A tryptophan set in a helix is the landmark of this site on mycothiol acetyltransferase, an enzyme from the Terrabacteria group. The binder is a nanobody. All structures and binding effects here are predicted by computer, and none is measured in a laboratory.

Target sequence: MGREVVIRKATITDAEGKGYVHYHSWNETYTGLIDQEYLDSRSLKKCIESAKNYPQNTYVAIVDNKVIGFSCYLKARDEDLKDAGEINAIYILKDYYGLGIGKRLMDVCYNELSEYSMISLWVLKSNKHAIDFYEHLGFAKDGKEKEIKISEKTKLNEIRMVLDKFR

Starting nanobody: QVQLVESGGGLVQPGGSLRLSCAASGFTLAGFSVNWYRQVPGQGLEWVTSIDIFGSTAYADSVKGRFTVSRDNPKSTVSLQMNSLKPEDTGVYYCMAYFGYSGGAQHWGQGTQVTVSS

In silico complex, binder last:
Amino acid sequence: MGREVVIRKATITDAEGKGYVHYHSWNETYTGLIDQEYLDSRSLKKCIESAKNYPQNTYVAIVDNKVIGFSCYLKARDEDLKDAGEINAIYILKDYYGLGIGKRLMDVCYNELSEYSMISLWVLKSNKHAIDFYEHLGFAKDGKEKEIKISEKTKLNEIRMVLDKFR
Amino acid sequence: QVQLVESGGGLVQPGGSLRLSCAASGFTLAGFSVNWYRQVPGQGLEWVTSIDIFGSTAYADSVKGRFTVSRDNPKSTVSLQMNSLKPEDTGVYYCMAYFGYSGGAQHWGQGTQVTVSS
């Protein structure tokens, strides 16, 4: 009896589960990478409220009727990318790593972004696990970086990675 | 068309107050985190404060207790209340919107001048 993983487009009724995954997966992913005082200032309630405000362009991964992962996509927001889609979030609860769910969540975003010749994403430079994952999927760093200060002690240093679908 | 516009700057005496506004058009700020920066003449941009999509805030040590950032998502605005202003707060104040916690595309306003002088 294997656990079935369902990947489907989210509806507003998935907002609570999306918020739960966003809140906990951030803590699991960014402990040791982002200042702990900042991580501790976040709240589950606010993550759920945010998910209720943005239900669109989201796929959820479901195991045992529980949302355990999600991915989000949109038209690329960077001005230098003219014909690109963007994957702006992919999160999976740590207990569900290693089951191919990440690739499946990326694949549904690829389908939704099929009209674009390129897909982009931004990733924390220090998040080597995520960078390795994207490289195995064919993404490559394109040399763009940015730094965002989010508190007195915390700066996020992110790099852009791109997938050229016609290369 | 995506646009951020700052307003509310001006000339104020030390100890006074100003309220800056950052208004979005062509997109909704509800999905964006917002930073305020200031540019002191002859220096680079200094981070002042952040408010994330969840409403959590952080402040530079130089403004803690004097400045308060808030957001009104239905109106697509972020406000910066600046109290107990000092001459060293003088500068051009910019808001910058970016997606989520980890960044993404950045949208910058054109800036609003704040001058604190006796």

Residues are numbered sequentially along each chain, without an antibody numbering scheme. Each step makes substitutions in the incumbent, the best nanobody so far, and is compared with it.

## Step 1: S56Y and F99E

The binder's S56, in CDR2, grazes target S41, R42 and K46, while its F99, in CDR3, rests against R77 and N88. What do S56Y and F99E do together?

They are predicted to diminish binding, and the starting design stays. No reliable pose emerges, so neither the added bulk nor the new charge can be singled out.

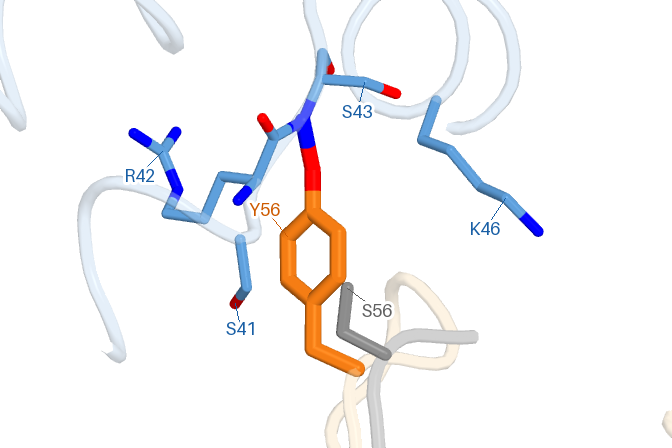
S56Y near target S41, R42 and K46, with the old side chain gray, the new one orange and target residues blue. Each close-up shows one of several predicted models, with close polar atoms joined by dashes; the text follows the consensus of the predictions, so the two can differ.

## Step 2: A58R

In CDR2, the binder's A58 lies against target S151. How does A58R fare?

It scores below the incumbent and has no dependable pose. A long, charged side chain may not fit where a methyl group sits.

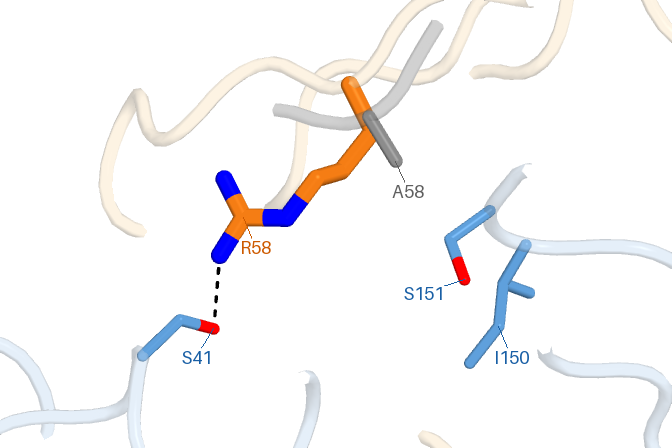
A58R with target S41, I150 and S151.

## Step 3: I53V and F99M

The binder's I53, in CDR2, brushes target S50, and its F99 meets R77 and N88. What follows from I53V with F99M?

Predicted affinity decreases. Both substitutions keep a hydrophobic side chain, but with the complex uncertain, contacts offer no explanation.

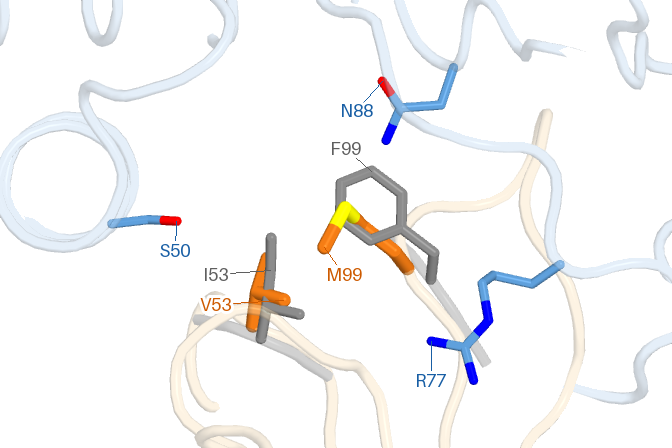
I53V and F99M with target S50, R77 and N88.

## Step 4: G31S and G103D

The binder's G31, in CDR1, and G103, in CDR3, make backbone hydrogen bonds to target Y54 and E158 respectively. What happens with G31S and G103D?

The modelled interaction gets weaker, and the nanobody cannot be placed with confidence. Either site may need glycine's flexibility, and aspartate could also repel E158.

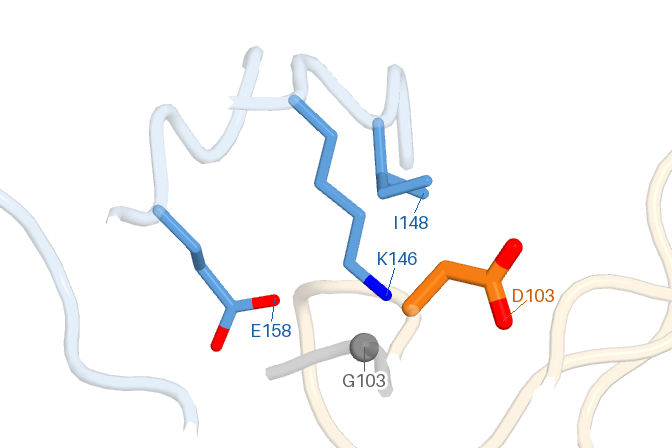
G103D laid onto the earlier pose, near target K146, I148 and E158.

## Step 5: Y98W and Y101D

In CDR3, the binder's Y98 contacts target I148. Its Y101 nestles against H22, W26 and R42, hydrogen bonding to the arginine. Do Y98W and Y101D help or hurt?

The pair is predicted to weaken binding and yields no trustworthy pose. Losing the ring beside W26 is a plausible cost, though the larger ring at 98 may also matter.

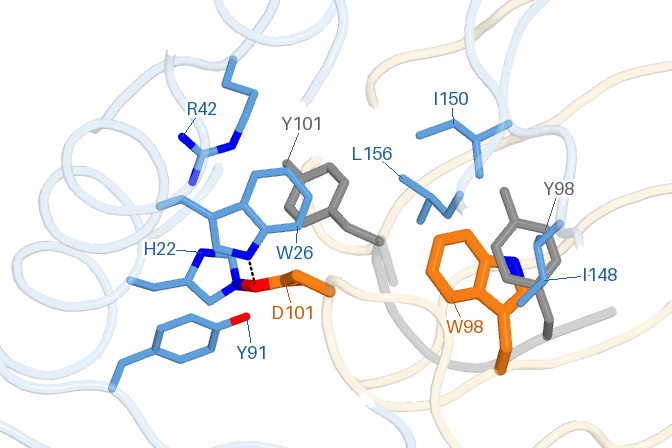
Y98W and Y101D with target H22, W26, R42 and I148.

## Step 6: G31E

The binder's G31 reaches target Y54 through its backbone. What does G31E alone do?

It scores below the starting design, with its placement unresolved. Together with step 4, this suggests that position 31 accepts a side chain poorly.

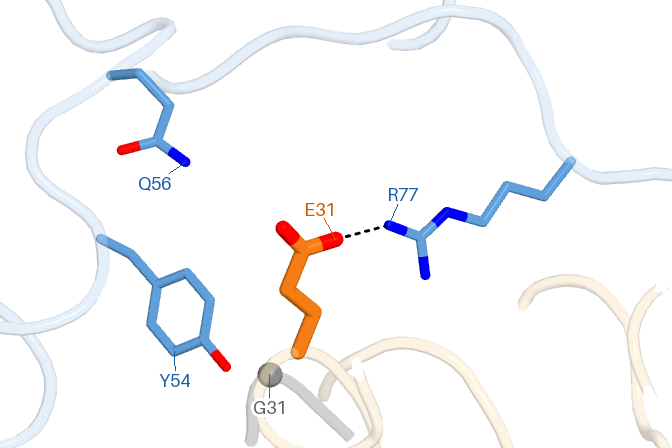
G31E with target Y54, Q56 and R77.

## Step 7: S56T and Y101F

The binder's S56 skims target S41, R42 and K46, and its Y101 touches H22 and W26 and hydrogen bonds to R42. S56T adds a methyl group and Y101F removes a hydroxyl. What results?

Predicted affinity increases, and this variant becomes the incumbent. T56 settles against target Y38 and S41, while F101 sits among W26, I34, Y38, I150 and L156. Without its hydroxyl, the ring probably suits this hydrophobic pocket better, although the two effects cannot be separated.

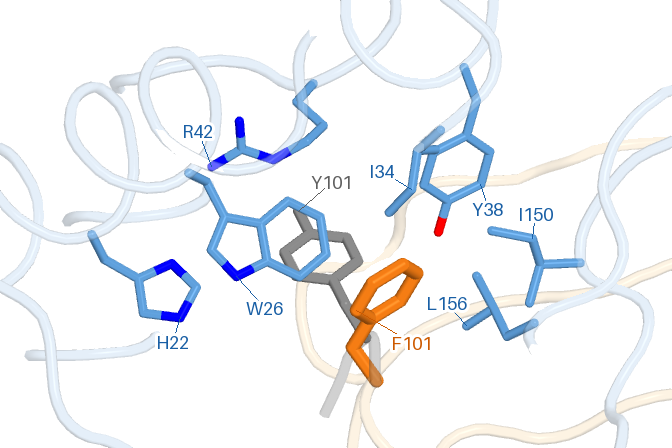
Y101F among target W26, I34, Y38, I150 and L156.

## Step 8: T56S and Y59W

The binder's T56 leans on target Y38 and S41, and its Y59, also in CDR2, only grazes E152. Where do T56S and Y59W lead?

The modelled interaction gets much weaker, with no credible pose. The lost methyl group, the bulkier ring or both could be responsible.

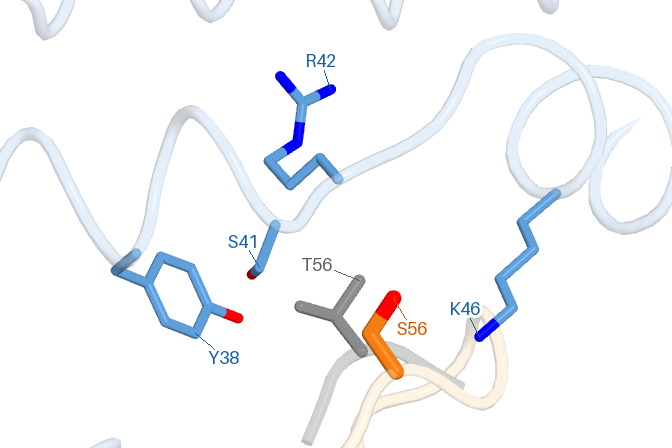
T56S with target Y38, S41, R42 and K46.

## Step 9: S102G

In CDR3, the binder's S102 makes slight contact with target W122 and E158. What is the effect of S102G?

It is predicted to boost binding and is carried forward. The G102 backbone hydrogen bonds to target K146 and E158. The binder's F101 trades contacts with Y38 and I150 for Y30, L124 and E158. Glycine likely lets the loop bend so that both backbone and ring sit better.

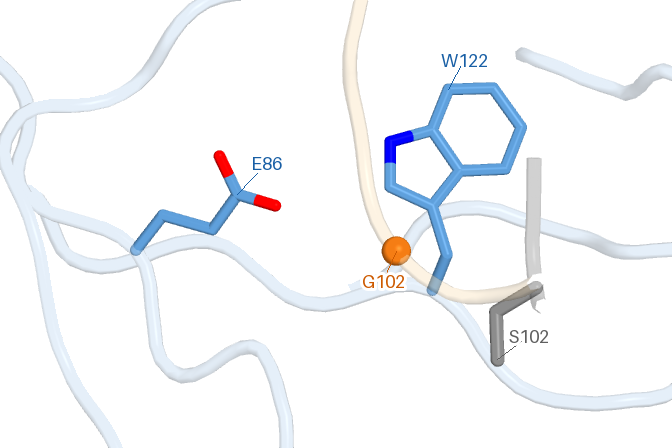
S102G near target E86 and W122, with the old binder laid onto the new pose.

## Step 10: Y59N and Y98N

The binder's Y59 hardly reaches target E152, whereas its Y98 lies on I148. How do Y59N and Y98N compare with the incumbent?

They score far below it and leave the pose in doubt. Asparagine probably covers I148 poorly, but the substitution at 59 may contribute too.

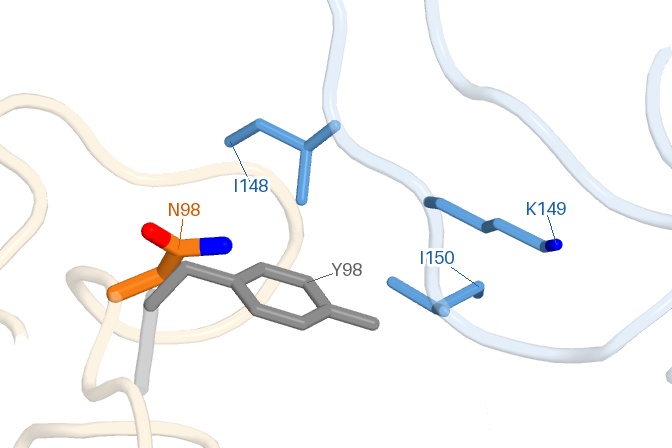
Y98N with target I148, K149 and I150.

## Step 11: G103E

The backbone of the binder's G103 now hydrogen bonds to target E86. What does G103E bring?

Predicted affinity decreases sharply, and no convincing complex forms. As with aspartate in step 4, an acid here may repel the target's nearby carboxylates or restrict a turn that needs glycine.

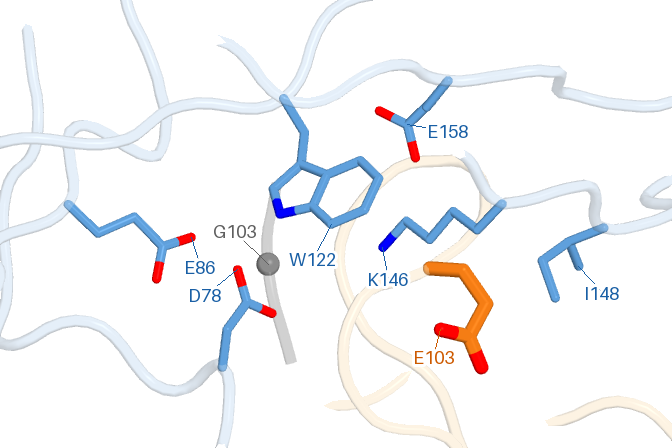
G103E laid onto the earlier pose, near target D78, E86 and E158.

## Step 12: F54I and F99Y

In CDR2, the binder's F54 touches target H22, K46, C47 and S50, while its F99 rests on R77. What comes of F54I with F99Y?

The modelled interaction gets stronger, and both substitutions are kept. I54 retains contact with target K46 and C47. Y99 stays on R77 and adds a hydrogen bond to D78. That bond may explain the gain, but neither substitution is tried alone.

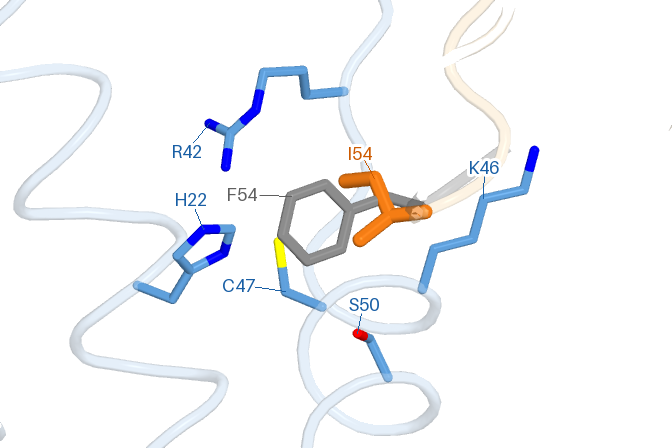
F54I with target H22, K46, C47 and S50.

## Step 13: S50P

The binder's S50, in CDR2, sits against target I150. What does S50P change?

It is predicted to weaken binding greatly. P50 scarcely reaches I150, the binder's N35 loses its hydrogen bond to the target's K149 backbone, and its A58 leaves Y38. A new backbone bond from binder G55 to target K46 does not compensate. Proline probably distorts the surface that meets this target strand.

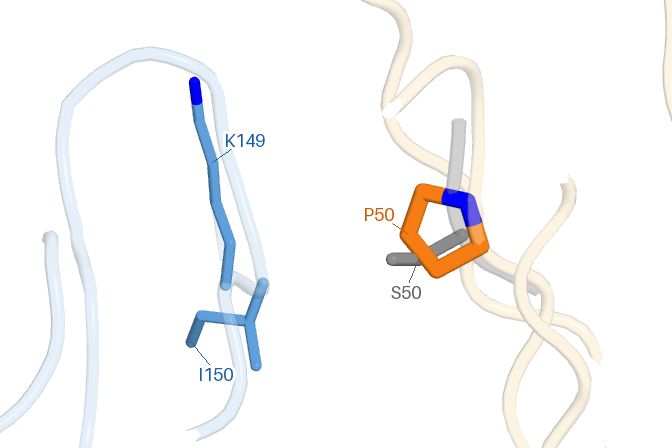
S50P beside target K149 and I150.

## Step 14: D52E and G55V

In CDR2, the binder's D52 hydrogen bonds to target Y38, and its G55 brushes K46. How do D52E and G55V turn out?

The variant scores well below the incumbent and lacks a reliable pose. The longer acid may miss Y38, or branched valine may strain the turn.

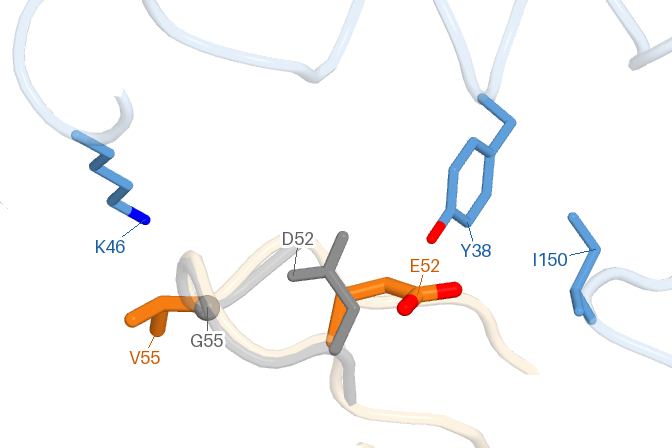
D52E and G55V laid onto the earlier pose, with target Y38, K46 and I150.

## Step 15: G55W

The binder's G55 has only that light touch on target K46. What about G55W?

It is predicted to strengthen binding and becomes the incumbent. W55 lies against K46, and the binder's I54 gains contact with target R42. The broad indole likely covers the lysine's hydrocarbon stem, so bulk at 55 is unlikely to explain step 14 by itself.

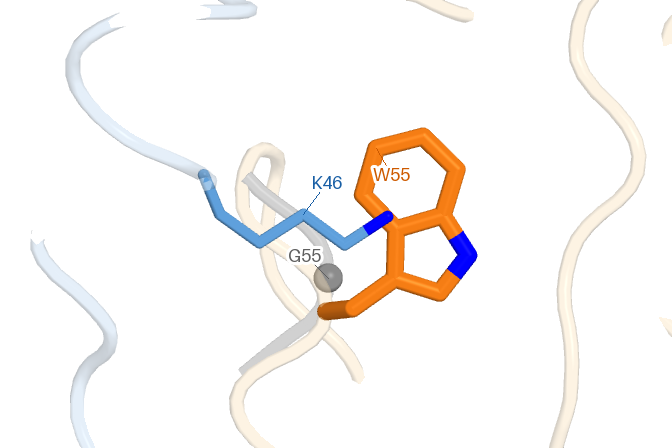
G55W beside target K46.

## Step 16: F101S

The binder's F101 contacts target W26, Y30, I34, L124, L156 and E158, with a backbone hydrogen bond to E158. How does F101S perform?

Predicted affinity decreases. S101 keeps the backbone bond and adds a side-chain bond to E158, but leaves the hydrophobic residues. The binder's S50 and Y99 gain bonds to the backbones of target K149 and D78, while its I54 loses R42. The extra hydrogen bonds apparently cannot make up for an emptied pocket.

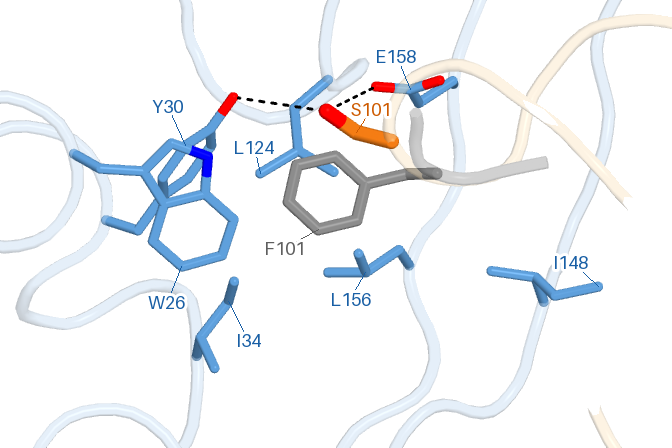
F101S among target W26, Y30, I34, L124, L156 and E158.

## Step 17: F101E

Starting again from the binder's F101 in the pocket beside target W26, what does F101E do?

It is predicted to diminish binding severely. E101 touches and hydrogen bonds to target H22 and W26, abandoning the rest of the pocket. The binder's G103 and A105 gain backbone bonds to K146 and D78, but its S50 and I54 lose contact with I150 and R42. A charge is probably too costly to bury where the ring sat.

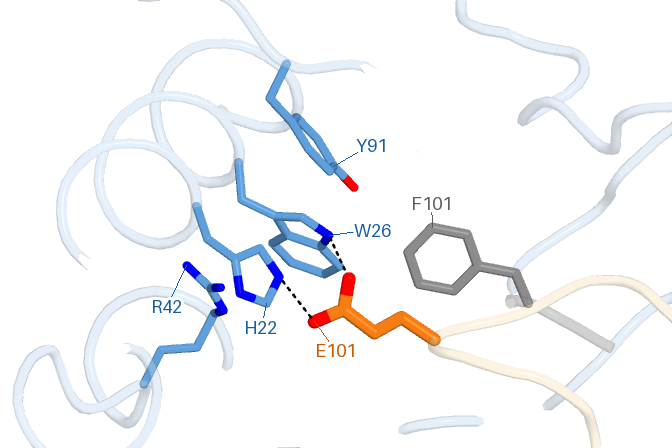
F101E with target H22, W26 and R42, with the old binder laid onto the new pose.

## Step 18: G102R and G104V

The binder's G102 and G104 make backbone hydrogen bonds to target E158 and K146 respectively. What do G102R and G104V produce?

The modelled interaction gets far weaker, and the pose is uncertain. Either side chain could crowd or stiffen this stretch of CDR3.

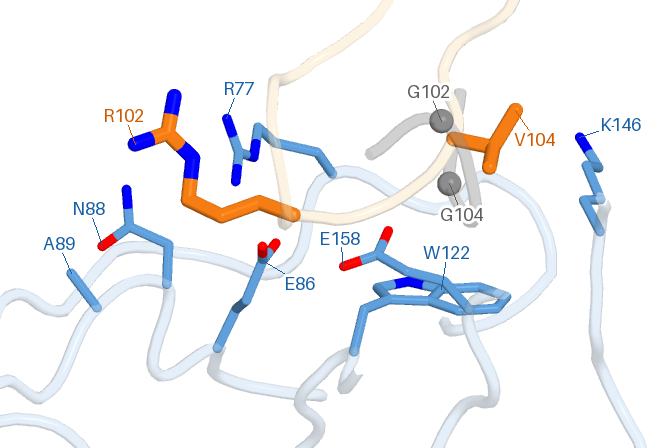
G102R and G104V laid onto the earlier pose, near target E86, W122, K146 and E158.

## What this target wants

The best design comes from step 15 and carries F54I, G55W, S56T, F99Y, Y101F and S102G. It scores far above the start, and its interface is predicted with confidence.

Final nanobody: QVQLVESGGGLVQPGGSLRLSCAASGFTLAGFSVNWYRQVPGQGLEWVTSIDIIWTTAYADSVKGRFTVSRDNPKSTVSLQMNSLKPEDTGVYYCMAYYGFGGGAQHWGQGTQVTVSS

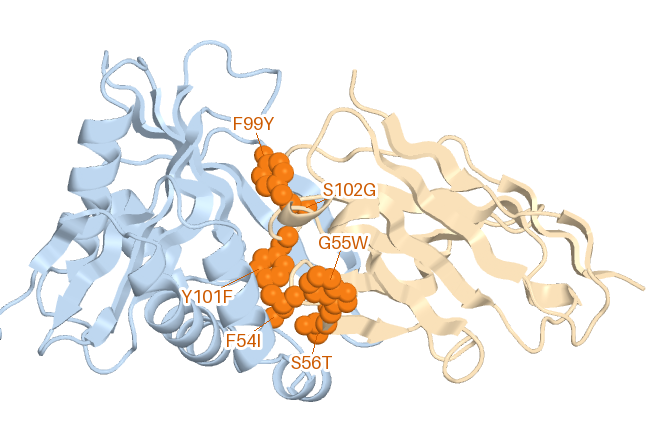
The whole final complex, with the target pale blue, the binder pale orange and side chains that differ from the start as orange spheres.

The predictions favor phenylalanine at binder position 101, filling the target pocket of W26, Y30, I34, L124 and L156. They favor glycines at 102 to 104, whose backbone bonds to target E158 and K146. Nearby, the binder's Y98 covers I148, and its Y99 pairs a ring on R77 with a hydrogen bond to D78.

In CDR2, the favored design sets I54 and W55 against the target's K46 region, with D52, T56 and a small A58 around Y38. The binder's N35, W47 and S50 hold the target segment from K149 to E152. Several of these preferences rest only on paired substitutions or on contacts.

The predictions argue against small polar or acidic residues at binder position 101, acids at 31 or 103, proline at 50 and arginine at 58.